A lone arginine on a loop stood out in this binding site, which was otherwise a helical surface of acidic, polar and aliphatic side chains. The target was an AlpA family phage regulatory protein from Agarivorans sp. B2Z047, possibly a single domain of it, and the binder was a nanobody of 121 residues. All structures and binding effects described here were inferred by computation, not observed.

Target sequence: MRFITLKEVLKKLSISRSALYLKIQTKQMPQPIKLGARRVAWLEHEIDEVIAILANGRSSDDIQRLVENQINTRKEMLIKMGLDQS

Starting nanobody: QVQLQESGGGLVQAGGSLRLSCTYSGQTSNKFYRGWFRQAPGKERETVATIRLSIDLPQYADAVKGRFTISRDNAKDTVYLEMNSLKPEDTAVYYCASDGLGYGPGGWYNWGQGTQVTVSS

Co-folded model of the target and the binder:
């Protein structure tokens, strides 16, 4: 599992910052994880999964379904990896 | 063209064990999910277990947690469902699937023909 920056996400997707945040708002891209007071990052595997769906021509409903599952499984994934010890 | 071949179904007594296998061929780029689903007569198809290939993360239905294990063999494009402590309510047709997008049954594009599992009391 690897965190990537906004710049890396924009480069991977070849889109603008405003386009990324619109996709997040419409559940076409996962929201970032907060790493600190002013730091956010994305999980690289989540971004790569969306890229693969786009490359395979899946519908926007399919993309939304994937993103919802990505978000719903984040806590379970982090616990399994020993990263979430509240 | 994706083809899914299931094996390992059959009749077993309650408390017994079965191992299902599903071999995927013809897939080109699905790196998301593999899964096992089941459908009992008169019921809707339900998720049994899924595995998220990108991070090797399994998920299970509550009814099978602790009894069933999903696993994979990366080299052979094969996914297994090891079923232990079987109960009569596990009786169903079991399906493997690929090209999924998450735990629920929606968004799964490719399905096997199904294999019958019957658990006698």
């Amino acid at each position: 599992m690897r965190f990537i920056t906004l710049k890396e996400v924009l480069k991977k997707l070849s889109i603008s910052r405003s386009a990324l945040y619109l996709k997040i708002q419409t559940k076409q891209m996962p929201q970032p994880i907060k790493l600190g007071a002013r730091r956010v990052a994305w999980l690289e595997h989540e971004i790569d999964e969306v890229i693969a769906i786009l490359a395979n021509g899946r519908s926007s409903d399919d993309i939304q379904r994937l993103v919802e599952n990505q978000i719903n499984t984040r806590k379970e994934m982090l616990i399994k990896m020993g990263l979430d010890q509240s | 063209q994706v083809q899914l071949q299931e094996s390992g179904g059959g009749l077993v007594q309650a408390g017994g064990s079965l191992r299902l296998s599903c071999t995927y061929s013809g897939q080109t780029s699905n790196k998301f999910y593999r899964g096992w689903f089941r459908q009992a007569p008169g019921k809707e198809r339900e998720t049994v277990a899924t595995i998220r290939l990108s991070i090797d993360l399994p998920q299970y239905a509550d009814a099978v947690k602790g009894r069933f294990t999903i696993s994979r063999d990366n080299a052979k494009d094969t996914v297994y469902l090891e079923m232990n402590s079987l109960k009569p309510e596990d009786t169903a047709v079991y399906y493997c699937a690929s090209d999924g997008l998450g735990y629920g049954p929606g968004g799964w594009y490719n399905w096997g023909q199904g294999t019958q599992v019957t658990v006698s009391s």

Numbering ran sequentially along each chain, without an antibody scheme. In the starting model, the nanobody's CDR3 met that arginine, the target's Arg58, through Asp99, Leu101, Gly107 and Tyr109. CDR1 lay across the target's Glu49, Ala52, Ile53, Asn56 and Asn69. In CDR2, Arg52 formed a salt bridge with the target's Glu49, while other residues reached His45, Met77 and Lys80. Each trial altered the incumbent, the best design up to that point.

The first trial put tyrosine in place of Ser29, a CDR1 residue that hydrogen-bonded to the target's Asn56. The variant was predicted to be neither a stronger nor a weaker binder than the incumbent. It could not be positioned reliably, so the ring's contacts remained unknown.

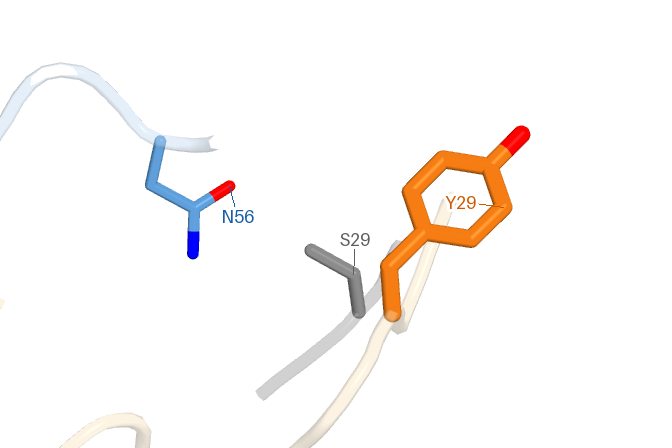
Tyrosine in place of Ser29 beside the target's Asn56, with the old side chain gray, the new one orange and target residues blue. These views use one predicted model apiece and draw its polar contacts as dashes; a bond that most other predictions lack is treated as absent in the text.

Next came asparagine in place of Asp99, which made a backbone hydrogen bond with the target's Arg58. According to the model, this probably lowered affinity, and no dependable pose emerged. Asparagine has nearly the shape of aspartate but no charge, which suggested that attraction to the arginine mattered.

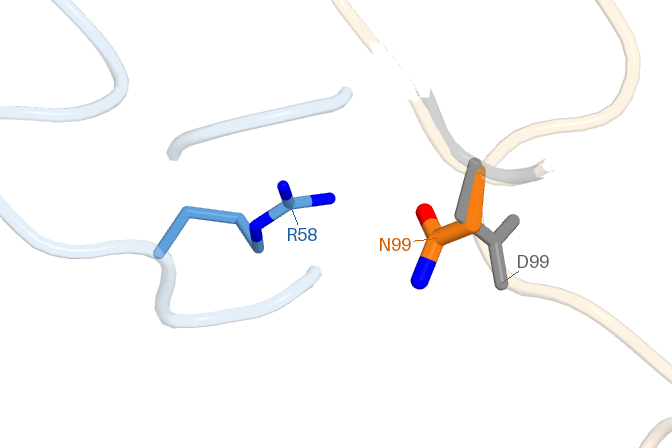
Asparagine in place of Asp99, laid onto the earlier design's pose, with the target's Arg58.

Isoleucine was then tried in place of Ser29, the partner of the target's Asn56. Binding was expected to be essentially untouched. The new residue made a backbone hydrogen bond with Asn56 and rested against both Asn56 and Arg58. Nonpolar contact with such polar neighbors apparently offered little.

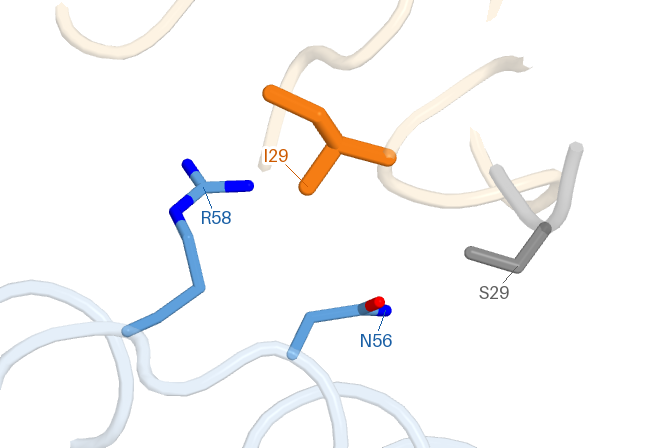
Isoleucine in place of Ser29 with the target's Asn56 and Arg58, the old binder laid onto the new pose.

The following trial put tyrosine in place of the nanobody's Pro58, a CDR2 residue that grazed the target's Glu76 and Lys80. The modelled complex was likely no tighter or looser than the incumbent's. Its arrangement was too uncertain to show whether the larger side chain reached anything.

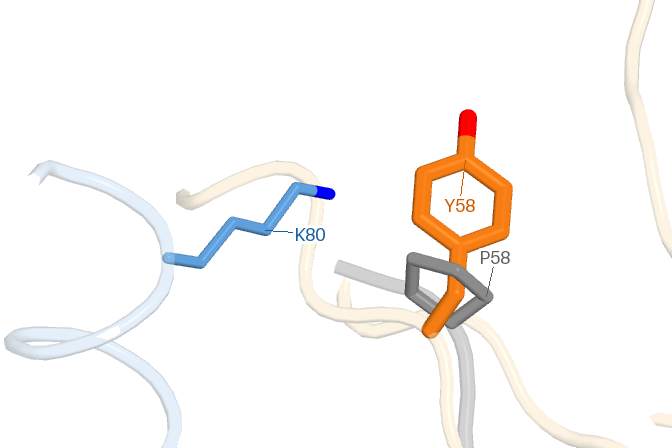
Tyrosine in place of Pro58, laid onto the earlier design's pose, with the target's Lys80.

Leucine in place of Ser54, also in CDR2, removed a hydroxyl from a residue hydrogen-bonded to the target's Glu49. The variant came out level with the incumbent in predicted strength. Leucine leaned on His45 and Glu49, and the nanobody's Tyr33 gained contact with the target's Leu66. The added packing may have offset the lost bond.

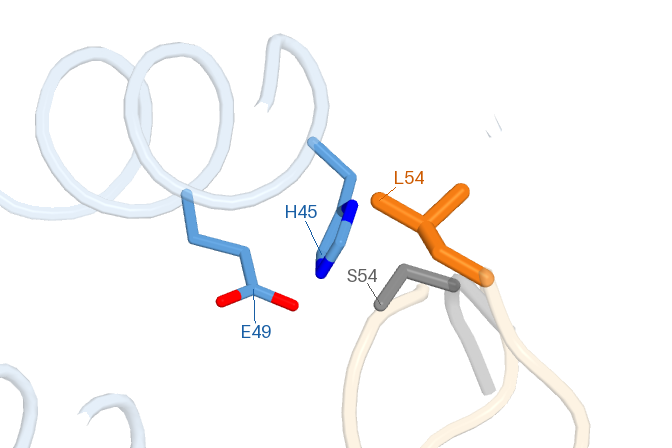
Leucine in place of Ser54, with the target's His45 and Glu49.

Arginine in place of Ser54 brought a positive charge to the same position beside Glu49. In the model, this probably did not alter affinity. The arginine lay against the target's His45 and formed a salt bridge with Asp48, while the nanobody's Leu57 met the target's Glu76. Surface salt bridges often barely repay the cost of shedding water and ordering a long side chain, and that may have applied here.

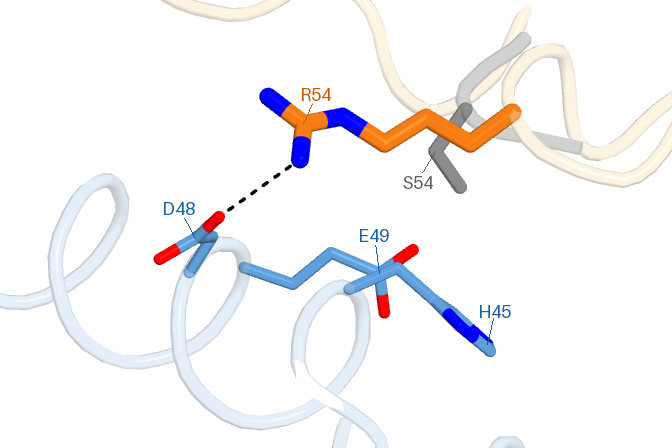
Arginine in place of Ser54, with the target's His45, Asp48 and Glu49.

Another trial put asparagine in place of Ser29, again opposite the target's Asn56. If this substitution were made, predicted binding would stay much as it was. A backbone hydrogen bond linked the new residue to Asn56. With aromatic, aliphatic and polar replacements all faring alike, the side chain at position 29 seemed to matter little.

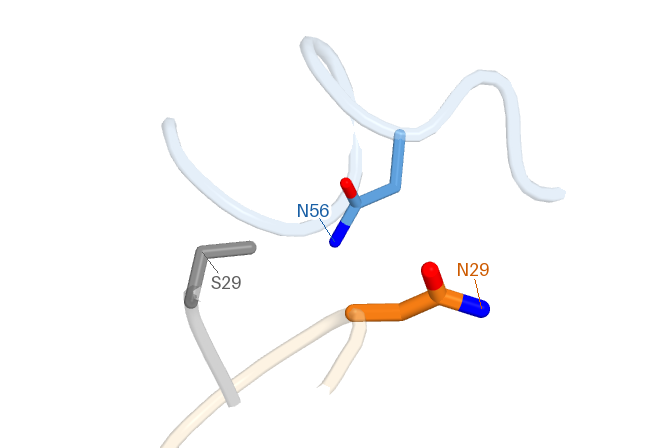
Asparagine in place of Ser29 with the target's Asn56, the old binder laid onto the new pose.

Serine in place of Tyr33 removed a CDR1 ring that hydrogen-bonded to the target's Asn69. The resulting complex was predicted to be about as tight as the incumbent's. Serine made no lasting contact, and the nanobody's Gly107 lost its backbone bond to Arg58. However, the nanobody's Arg52 now bonded to Asn69, perhaps compensating for the tyrosine.

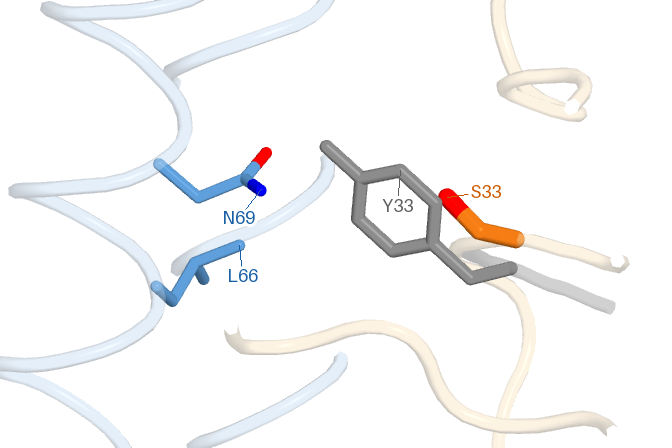
Serine in place of Tyr33, with the target's Leu66 and Asn69.

One trial combined glutamate in place of Ser54 with valine in place of Ile55. The serine had bonded to the target's Glu49, and the isoleucine had sat against His45 and Met77. The double variant was computed to bind neither more nor less strongly. Glu54 gave up the bond and lay against His45, while Val55 kept only Met77. This corner seemed accommodating, although the separate effects could not be resolved.

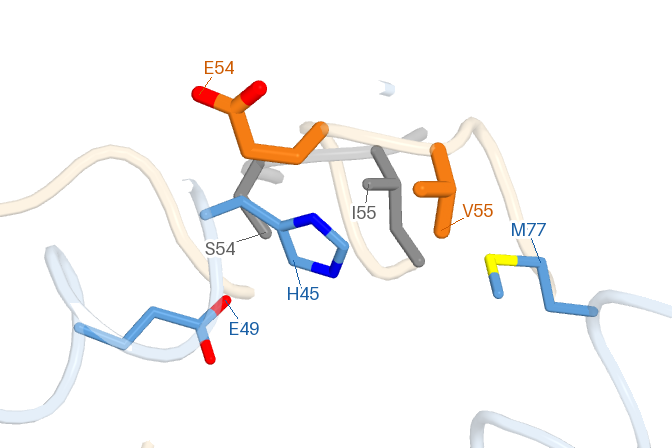
Glutamate in place of Ser54 and valine in place of Ile55, with the target's His45, Glu49 and Met77.

Glutamate in place of Asp99 lengthened the acidic residue that had a backbone bond with the target's Arg58. The model indicated that affinity was probably unchanged. The nanobody shifted, leaving Glu99 without a persistent partner, and its Phe32 and Leu57 lost contact with the target's Glu49 and Met77, respectively. Set beside the asparagine result, this implied that charge counted for more than the exact bond.

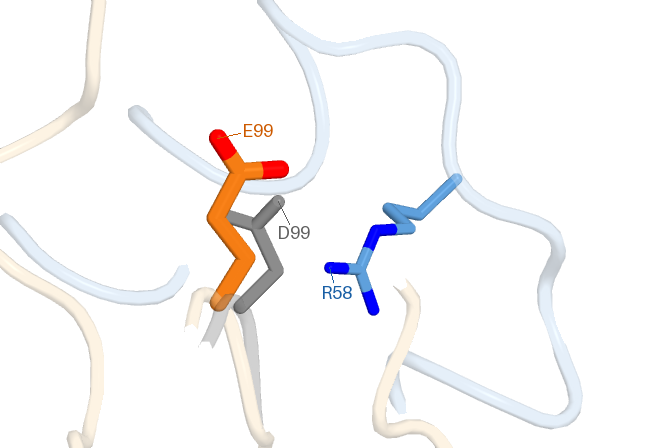
Glutamate in place of Asp99, with the target's Arg58.

Arginine was next introduced in place of both Phe32 and Leu57. The CDR1 phenylalanine had covered the target's Glu49, Ala52 and Ile53, and the CDR2 leucine had rested on Met77 and Lys80. Binding was predicted to be compromised, and the variant had no well-defined pose. A charge against the nonpolar Ala52 and Ile53 could have been costly, but neither substitution was tested alone.

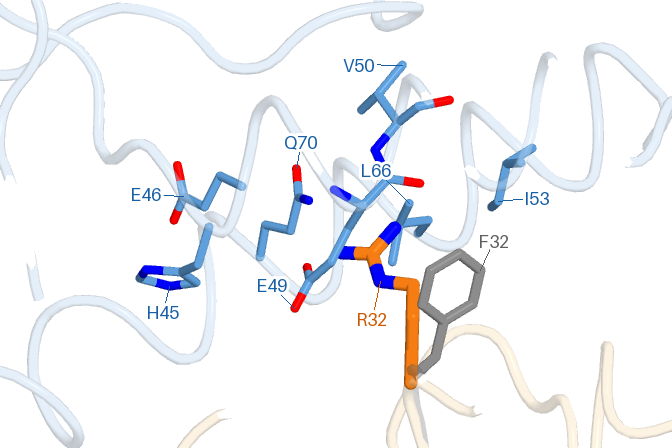
Arginine in place of Phe32, laid onto the earlier design's pose, with the target's His45, Glu46, Glu49, Val50, Ile53, Leu66 and Gln70.

Phenylalanine in place of Asp99 exchanged the acidic partner of the target's Arg58 for an aromatic ring. The modelled complex was likely looser than the incumbent's, and its geometry was unsettled. Aromatic rings can stack on arginine, but both neutral replacements here had fared worse while glutamate had not, pointing again to negative charge.

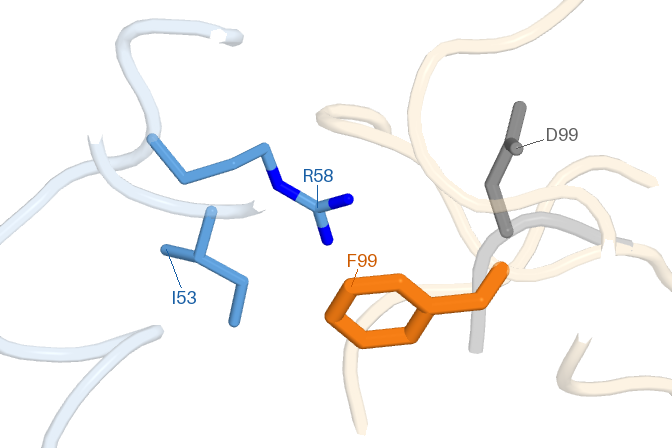
Phenylalanine in place of Asp99, laid onto the earlier design's pose, with the target's Ile53 and Arg58.

Glutamate was then put in place of the nanobody's Asp56, a CDR2 residue with a backbone hydrogen bond to the target's Lys80. This variant was the stronger predicted binder and became the incumbent. Glu56 itself held no regular contact. Elsewhere, the nanobody's Lys31 settled against the target's Glu49 and Ala52, and Ser54 against Glu49, while Phe32 left Glu49 and Gly107 lost its bond to Arg58. Any benefit was presumably indirect, through a reseating of the loops.

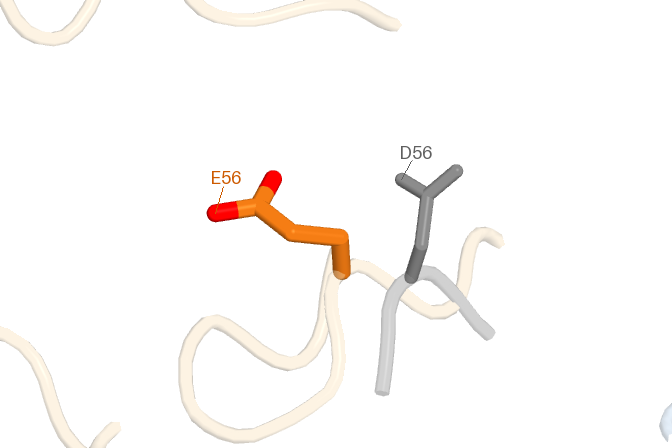
Glutamate in place of Asp56, with no target residue close enough to be drawn.

On this new background, isoleucine was tried in place of Tyr103, a CDR3 residue that only brushed the target's Asn69. According to the model, affinity probably fell, and no trustworthy pose was found. So light a contact did not explain the loss; the tyrosine may have supported the shape of its own loop.

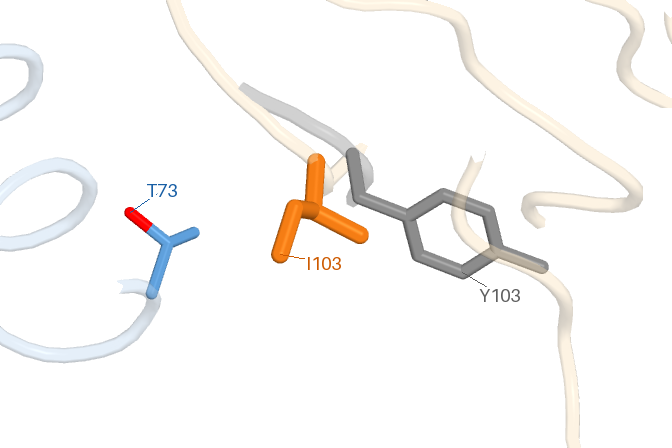
Isoleucine in place of Tyr103, with the target's Thr73.

Phenylalanine in place of the adjacent Gly102, also in marginal contact with the target's Asn69, added a ring where there had been no side chain. Binding was expected to suffer, and the variant's placement was uncertain. Glycine permits tight turns and close approaches, either of which a bulky residue could have disrupted.

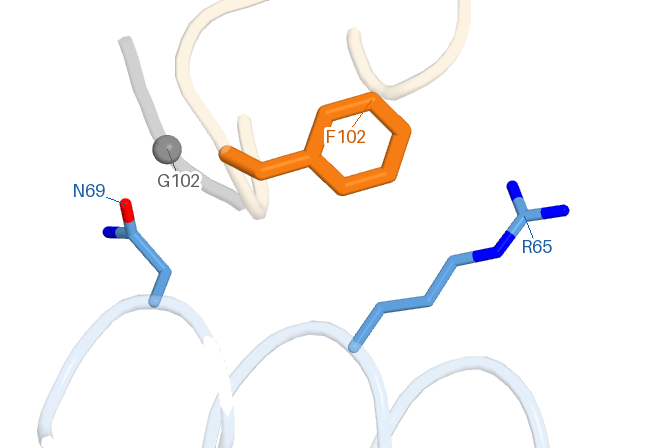
Phenylalanine in place of Gly102, with the target's Arg65 and Asn69.

Valine in place of Leu101 shortened a CDR3 side chain nestled against the target's Ile53, Asp62 and Arg65. The complex was predicted to be no different in strength, so the leucine stayed. Valine kept those neighbors and added packing and a backbone-to-backbone hydrogen bond with Leu66. The nanobody's Leu57, Gln59 and Gly107 engaged the target's Thr73, Asn69 and Arg58, respectively, while Lys31 left Glu49 and Ala52. Either aliphatic residue appeared adequate.

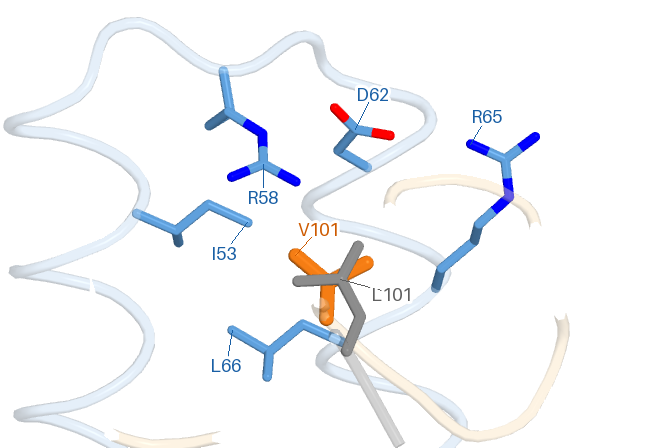
Valine in place of Leu101, with the target's Ile53, Arg58, Asp62, Arg65 and Leu66.

The next trial put valine in place of Phe32, which by then lay on the target's Ala52 and Ile53. The variant was computed to bind more strongly and took over as the incumbent. Val32 sat against Glu49 instead, the nanobody's Asn30 came to rest on the target's Asn56, and Lys31 withdrew from Glu49 and Ala52. A smaller nonpolar side chain may have let CDR1 fit the helix more comfortably.

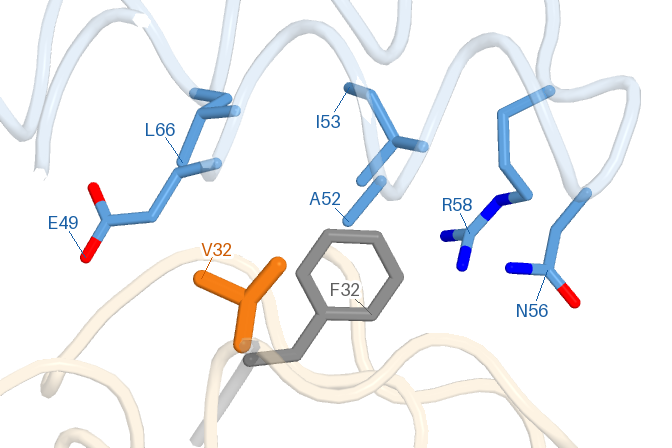
Valine in place of Phe32, with the target's Glu49, Ala52, Ile53, Asn56, Arg58 and Leu66.

Lysine in place of Leu57 was then paired with leucine in place of Pro105. The CDR2 leucine now scarcely reached the target's Lys80, and the CDR3 proline had no stable contact. In the model, the pair probably raised affinity, and both were carried forward. Neither new residue engaged the target consistently, so contacts did not account for the gain, and neither could be credited alone.

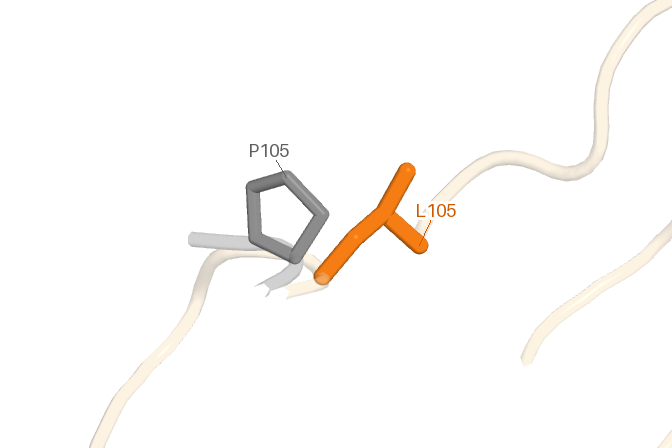
Leucine in place of Pro105, with no target residue close enough to be drawn.

Glycine in place of Asn30 removed a CDR1 side chain that now only skimmed the target's Ile53, Asn56 and Arg58. Binding was predicted to improve, and the substitution was kept. Gly30 lay lightly by Ala52, Ile53 and Asn56. The nanobody's Gln27 gained a hydrogen bond to Asn56 and Val32 reached Leu66, although a backbone bond between Gly107 and Arg58 was lost. Less bulk and more backbone freedom may have helped CDR1 settle.

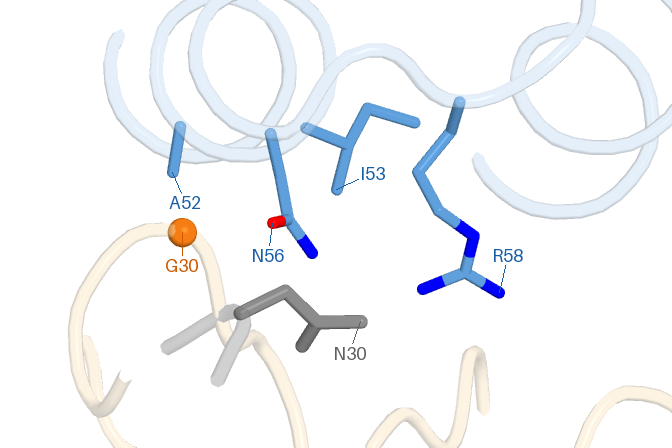
Glycine in place of Asn30, with the target's Ala52, Ile53, Asn56 and Arg58.

That variant was the best design overall, carrying Gly30, Val32, Glu56, Lys57 and Leu105. It was predicted to bind far better than the starting nanobody, with moderate confidence in the modelled interface.

Final nanobody: QVQLQESGGGLVQAGGSLRLSCTYSGQTSGKVYRGWFRQAPGKERETVATIRLSIEKPQYADAVKGRFTISRDNAKDTVYLEMNSLKPEDTAVYYCASDGLGYGLGGWYNWGQGTQVTVSS

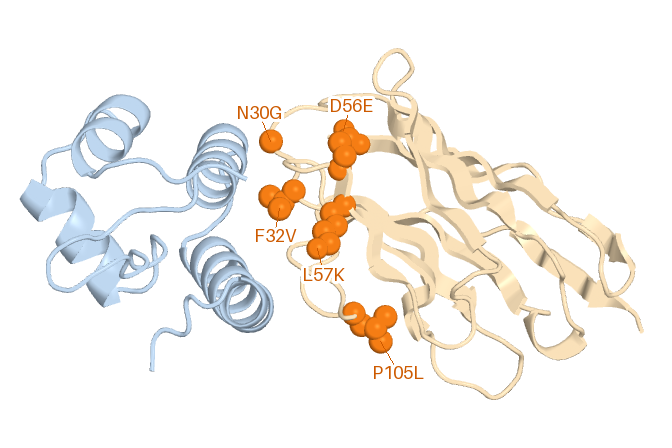
The whole final complex, with the target pale blue, the binder pale orange and side chains that differ from the start as orange spheres.

The predictions favored a binder that answered the target's Arg58 with an acidic residue at position 99, where aspartate ended in both a salt bridge and a backbone bond. Nearby, an aliphatic residue at 101, leucine or valine, suited the surface at the target's Asp62 and Arg65. The nanobody's Tyr109 lay against Arg58 and Asp62, its Arg52 paired with Glu49, and its Gln27 bonded to Asn56, though none of these three was varied.

In CDR1, the predictions favored small residues: glycine at 30 and valine at 32, the latter against the target's Glu49 and Leu66. Glutamate at 56, and Lys57 together with Leu105, helped without steady contact. Ser54, Ile55 and Tyr33 met the target's Glu49, His45 and Asn69, respectively, but tolerated the replacements tried, as did position 29. The changes to avoid, by these predictions, were a neutral residue at 99, a bulky one at 102, isoleucine in place of Tyr103, and arginines at 32 and 57 together.